Interviewer: The target is the Hpt domain-containing protein from Shewanella indica.

Target sequence: MREQLLHELLNANEADLISLKSALKDGDEDKTKSIAHKIKGAAKIISATSIVKHCEQLEQAETLEEASVYLVTLSNSLEHLAGDIRSYLSSKKKEQMDFAI

Starting nanobody, numbered sequentially along the chain: QVQLVESGGGLVQAGGSLRLSCAASGSNFILLFMGWYRQAPGKQREVVATSVLGLGEIYADSVKGRFTISRDNDKNTVDLQMNNLKPEDTADYYCRAMGLSPSGKLLDYWGQGTQVTVSS

Backbone model:
Amino acid sequence: MREQLLHELLNANEADLISLKSALKDGDEDKTKSIAHKIKGAAKIISATSIVKHCEQLEQAETLEEASVYLVTLSNSLEHLAGDIRSYLSSKKKEQMDFAI
Amino acid sequence: QVQLVESGGGLVQAGGSLRLSCAASGSNFILLFMGWYRQAPGKQREVVATSVLGLGEIYADSVKGRFTISRDNDKNTVDLQMNNLKPEDTADYYCRAMGLSPSGKLLDYWGQGTQVTVSS
């Protein structure tokens, strides 16, 4: 269950990032903000607070130029999260699943 | 503070070429967005071409196939190669750069401009 959720998140984030870059290149402000909103919803579920912040900046951008800057930071954050998820999934499937702080 | 300095403008015959260059100096900030804009007399400033790290290049329809933007991240420069110039390309050309401060503040810089005149 935990592994299934993480695989689904990897796939969804990868697809959404591709779509987001395309929408921005097309100058489609409505689609760009809609995709950012979708990514934000998923990030809230897993408490990925930095991704939530970057999505909110992108949604609030007043110009496509501003949105492009925030998209770069969001893309970097999503790639970092993907790296963490892949590292976790590649480890042995044992008691390393402890998320306690 | 970042300073943007444009160069390469001038007078050229229709059908000719020019290369504009913009150098960003003075800051250890990473410039994520760099682009070229132009403003003809009595008209609004318009985007010509932009280059965003990780997203690639975007061109105005009026310049596609004729203009090429390129950037050198080591030098913090962005160039605009302008081929097959037309009289309607006559304008002041401005460099723009945007990035984020260490605190996450949006930074937005403009150059002072360089004049391009295309005679028929």

Designer: Every structure and effect described here is computed, and none is measured.

Interviewer: The first design is G54N/L55M/G99F. What do the original residues touch?

Designer: In the binder's CDR2, Gly54 grazes target Lys21, while Leu55 rests against target Lys21, Ser68 and Leu71 and makes a backbone hydrogen bond to Lys25. Gly99, in CDR3, brushes target Val69. The mutant is a far poorer predicted binder, with no reliable placement on the target. Replacing glycines with larger residues may crowd the interface, but the mutations cannot be judged separately. The starting nanobody remains the reference, the best design so far.

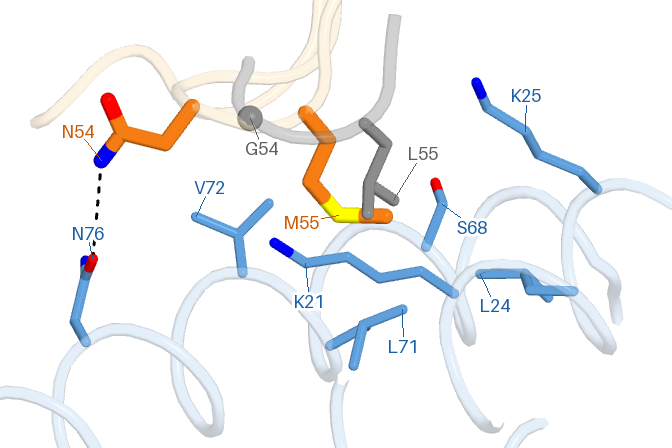
G54N and L55M near target Lys21, Lys25, Ser68 and Leu71, with old side chains in gray, new ones in orange and target residues in blue. These views use one predicted model apiece and draw its polar contacts as dashes; only those that persist from model to model count as bonds in the text.

Interviewer: What about G99T, at the glycine that brushes target Val69?

Designer: That is a better predicted binder and becomes the reference. Thr99 still only skims Val69, but binder Leu32 gains contact with that valine, while binder Met98 loses target Glu66. Threonine's branched side chain restricts the backbone much more than glycine does, so it may steady CDR3.

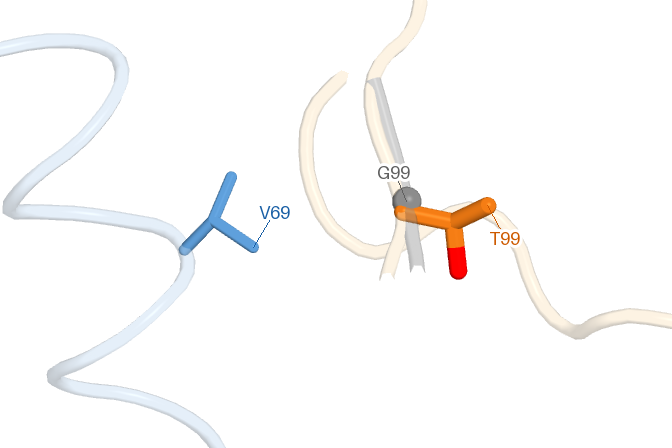
G99T beside target Val69.

Interviewer: And T99A, trimming the threonine that skims target Val69?

Designer: The result is a poorer predicted binder, so threonine stays. Ala99 has no consistent target contact, although binder Met98 regains target Glu66. A methyl group alone apparently cannot supply what threonine offers, whether that is its branching or its hydroxyl.

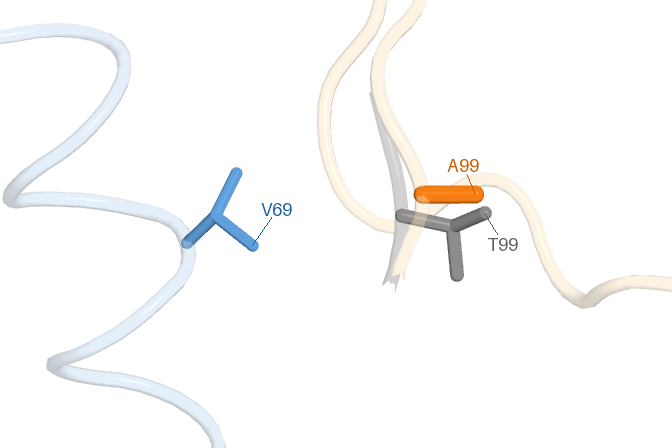
T99A with target Val69.

Interviewer: T99L puts a longer side chain at the same light contact with target Val69. What happens?

Designer: This design is a much poorer predicted binder than the reference, and its position on the target is uncertain. Leucine is bulkier than threonine and branches farther from the backbone, so I suspect it does not fit the available space.

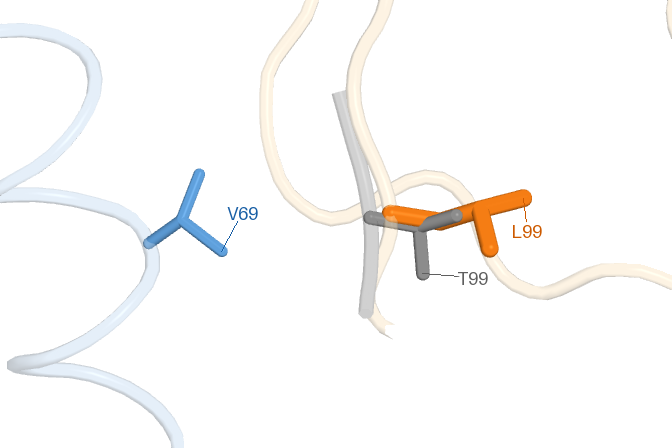
T99L next to target Val69.

Interviewer: How does G54P fare in CDR2?

Designer: Binder Gly54 makes only glancing contact with target Lys21. With proline there, the nanobody is a poorer predicted binder. Pro54 does lie against target Val72, but its ring constrains the backbone and removes the amide hydrogen. The loop may need a shape that glycine adopts more easily.

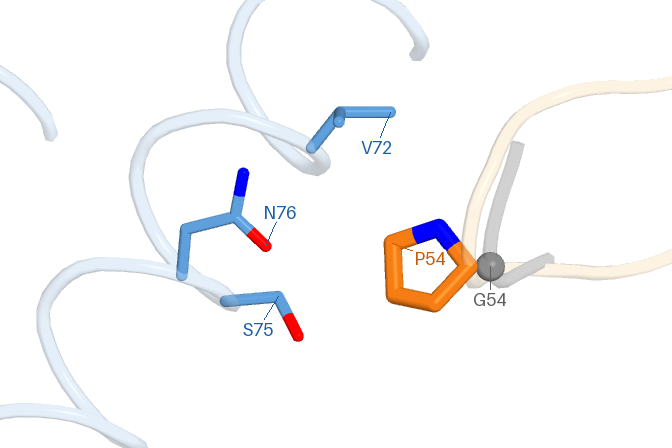
G54P near target Val72, Ser75 and Asn76.

Interviewer: L32E introduces a charge into CDR1. What does the leucine cover?

Designer: It sits against target Val69 and Val72. Predicted binding is about the same with glutamate, and the reference keeps leucine. Glu32 retains the contact with Val72 but not Val69. Its methylene groups can probably lie on the valine while the charge stays in water, suggesting that this position need not be strongly hydrophobic.

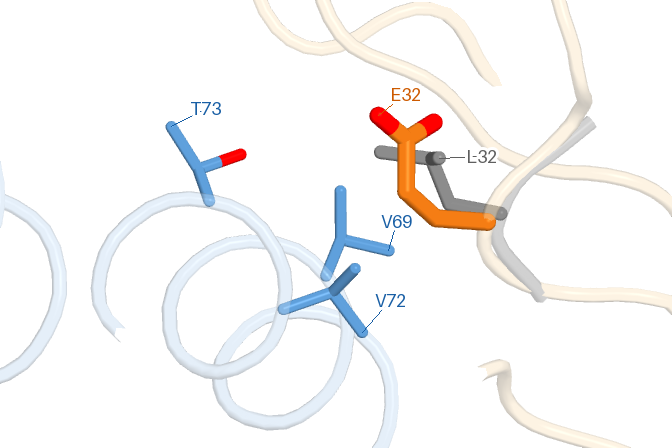
L32E with target Val69, Val72 and Thr73.

Interviewer: What does L106F do?

Designer: Binder Leu106, in CDR3, leans on target Glu66 and Val69. Phenylalanine makes this a far poorer predicted binder, and no dependable bound arrangement emerges. Both residues are hydrophobic, so shape is the likelier problem: a broad, rigid ring may not fit where leucine does.

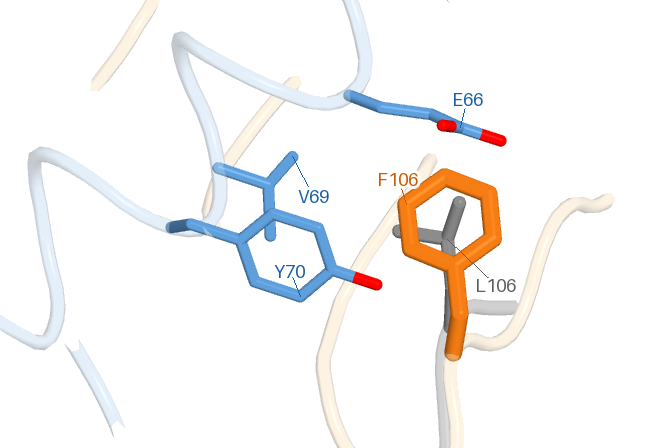
L106F near target Glu66, Val69 and Tyr70.

Interviewer: T99Y replaces the threonine at the edge of target Val69 with an aromatic residue that also has a hydroxyl. How does it compare?

Designer: It is a much poorer predicted binder, again without a trustworthy placement. A hydroxyl at the end of a ring is evidently no substitute for threonine's. With the alanine and leucine results, this suggests a narrow preference for a compact, branched residue.

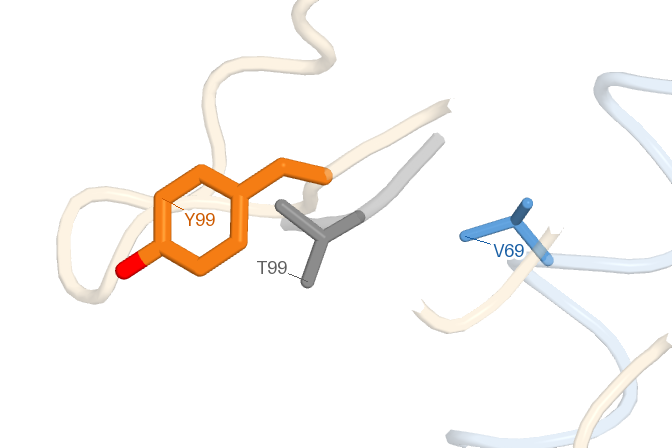
T99Y alongside target Val69.

Interviewer: And L55V, shortening the CDR2 leucine that meets target Lys21, Ser68 and Leu71?

Designer: Here we get a better predicted binder, which takes over as the reference. Val55 nestles against target Lys21 and Lys25, whose long carbon chains offer nonpolar surface. Elsewhere, binder Arg96 forms a salt bridge with target Glu65, and binder Leu32 loses its close fit on Val69. The shorter side chain may let the nanobody settle a little differently, bringing the opposite charges together.

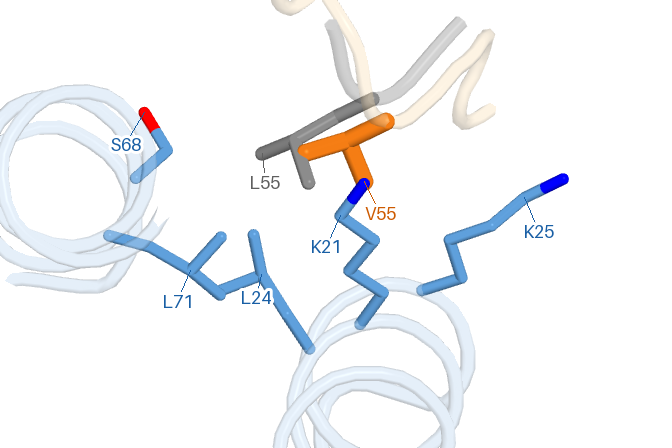
L55V among target Lys21, Leu24, Lys25, Ser68 and Leu71.

Interviewer: The reference now carries G99T/L55V. What does adding L32S/I58R/K105R do?

Designer: Binder Leu32 now only grazes target Val69, Val72 and Thr73. Ile58, in CDR2, rests on target Lys25, and Lys105, in CDR3, has no steady partner. The combination is a better predicted binder and is carried forward.

Ser32 fits against Val69 and Val72. Arg58 hydrogen-bonds to the backbone of target Lys25 and Asp26 and lies along Lys25 and Leu64, while Arg105 makes no lasting contact. Binder Leu53 gains target Val72 and binder Val55 gains Leu24, though binder Met98 loses Val69. Arginine suits the end of a helix, where exposed carbonyls can accept its hydrogen bonds. That is a plausible contribution, but no mutation here is isolated.

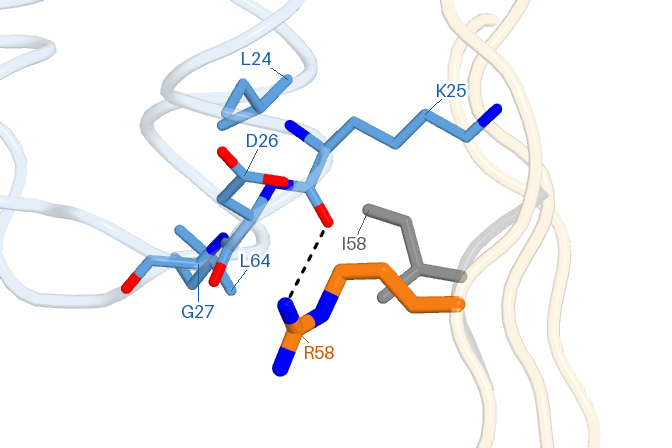
I58R near target Leu24, Lys25, Asp26, Gly27 and Leu64.

Interviewer: R58F/T99Y/L106Y brings in aromatic rings. What do they replace?

Designer: Binder Arg58 has those backbone hydrogen bonds and its contacts with target Lys25 and Leu64. Thr99 skims target Val69, and Leu106 leans on Glu66 and Val69. The aromatic version is a far poorer predicted binder, so the reference stands. Phe58 merely brushes Lys25, and binder Val55 loses target Leu24, while Tyr99 and Tyr106 keep their predecessors' partners. Losing the hydrogen bonds could matter, but T99Y and a different ring at 106 each hurt the prediction alone, so the blame cannot be assigned.

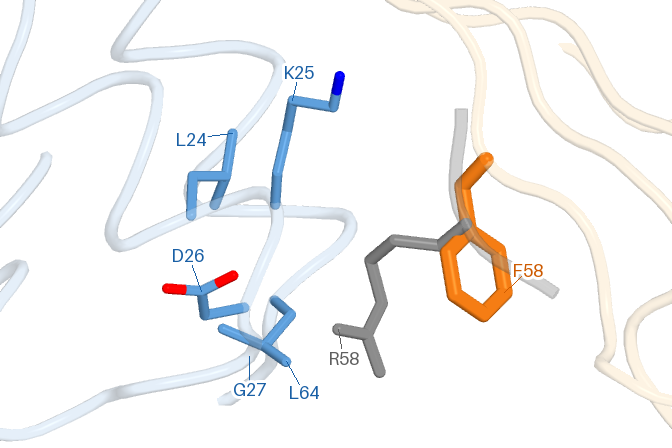
R58F with target Leu24, Lys25, Asp26, Gly27 and Leu64.

Interviewer: What about I30T, at a CDR1 isoleucine with no regular target contact?

Designer: It is neither a better nor a poorer predicted binder to any real degree, and is not kept. Thr30 also stays clear of the target, which probably explains why the added polarity matters so little.

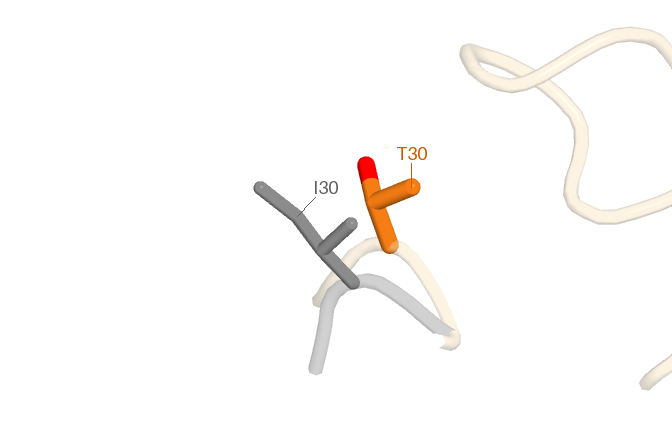
I30T, with no target residue close enough to be drawn.

Interviewer: How does L100W turn out?

Designer: Binder Leu100, in CDR3, covers target Val69, Tyr70 and Thr73. Tryptophan gives a poorer predicted binder. Trp100 keeps Tyr70 and Thr73 and reaches target Gln57, but gives up Val69. Exchanging a central hydrophobic contact for one with a polar residue farther out seems a bad trade.

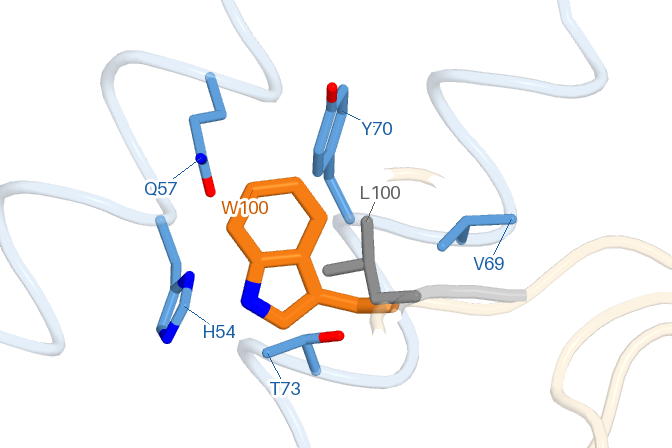
L100W near target His54, Gln57, Val69, Tyr70 and Thr73.

Interviewer: And N28T, at a CDR1 asparagine that makes no steady contact with the target?

Designer: Predicted binding is essentially unchanged, and asparagine stays. Thr28 finds no partner either, so this looks like a swap of small polar residues outside the interface.

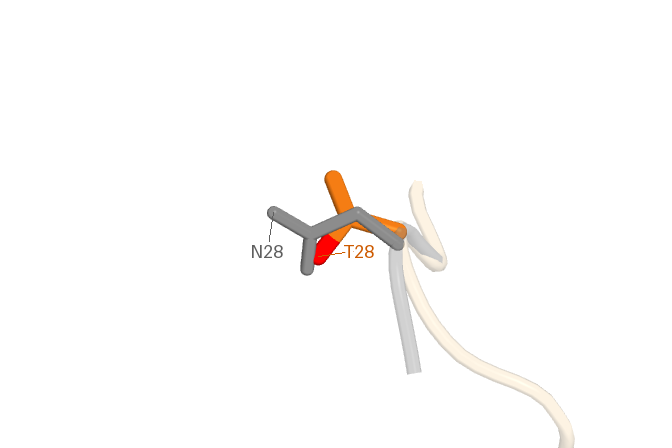
N28T, with no target residue within drawing range.

Interviewer: What is the effect of G54R?

Designer: In the current reference, binder Gly54 makes a backbone hydrogen bond to target Lys21. The arginine variant is a poorer predicted binder. Arg54 hydrogen-bonds to target Asn76 instead, and the salt bridge between binder Arg96 and target Glu65 disappears. As with proline, a new contact does not make up for losing glycine, whose backbone freedom may help seat CDR2.

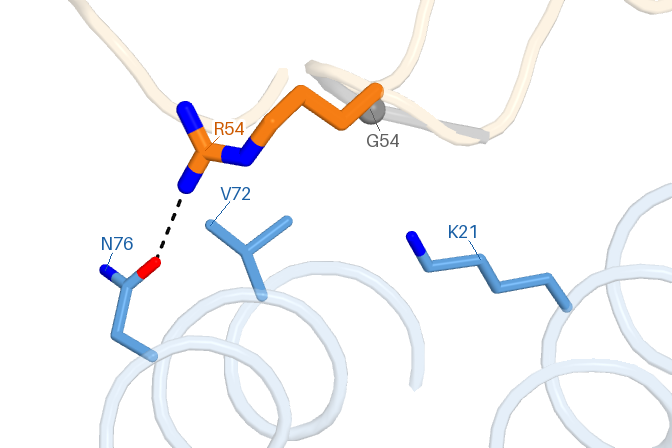
G54R with target Lys21, Val72 and Asn76.

Interviewer: S32W enlarges the serine that sits against target Val69 and Val72. What follows?

Designer: A poorer predicted binder, so serine is retained. Trp32 spreads over Val69, Val72 and Thr73, and binder Arg96 gains packing against target Glu65, but binder Leu53 loses Val72. The position accepts leucine, glutamate and serine, whereas tryptophan may be large enough to displace its neighbor.

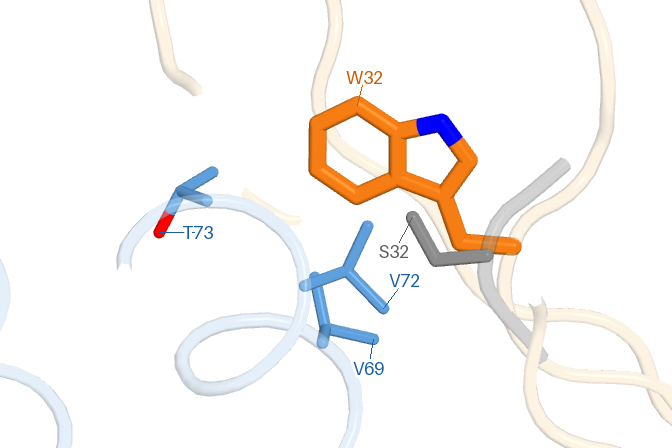
S32W beside target Val69, Val72 and Thr73.

Interviewer: And L53S, at the CDR2 leucine resting on target Val72?

Designer: The two are about equal as predicted binders, and the reference keeps leucine. Ser53 only just reaches Val72, so this packing appears to contribute little. That also means its loss may not explain the S32W result.

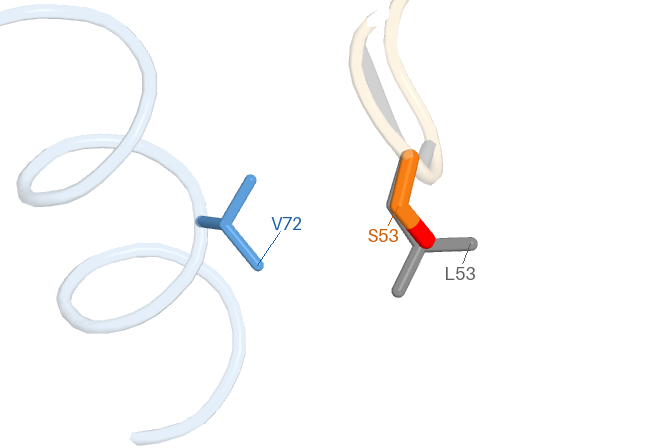
L53S next to target Val72.

Interviewer: Which design is best overall?

Designer: The one carrying L32S/L55V/I58R/G99T/K105R. It is a far better predicted binder than the starting nanobody, and its interface is modelled with confidence.

Final sequence: QVQLVESGGGLVQAGGSLRLSCAASGSNFILSFMGWYRQAPGKQREVVATSVLGVGERYADSVKGRFTISRDNDKNTVDLQMNNLKPEDTADYYCRAMTLSPSGRLLDYWGQGTQVTVSS

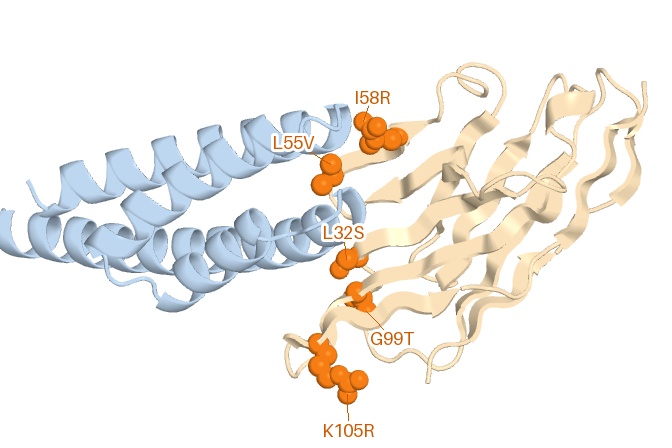
The whole final complex, with the target in pale blue, the binder in pale orange and side chains that differ from the start as orange spheres.

Interviewer: What does this target want from a binder?

Designer: The predictions favor modestly sized side chains along the target helix running from Leu64 to Thr73. Binder Leu100 and Leu106 flank target Val69, and Ser32 meets Val69 and Val72. Target Glu65 takes a hydrogen bond from binder Tyr37 and a salt bridge from Arg96, with Phe33 and Met98 packed alongside.

At the neighboring target helix, they favor binder Gly54 for its backbone bond to Lys21 and a short hydrophobic Val55 against Lys21, Leu24 and Lys25. Binder Arg58 supplies hydrogen bonds to the backbone of target Lys25 and Asp26, though its benefit is seen only in combination. Binder position 99 does best with compact, branched threonine, despite hardly touching the target, while positions 28, 30 and 53 tolerate the small polar replacements tried.

The predictions argue against replacing Gly54, putting alanine, leucine or tyrosine at 99, or adding large rings at 32, 100 or 106. On this surface, they favor a close fit over extra bulk, even when the bulk makes new contacts.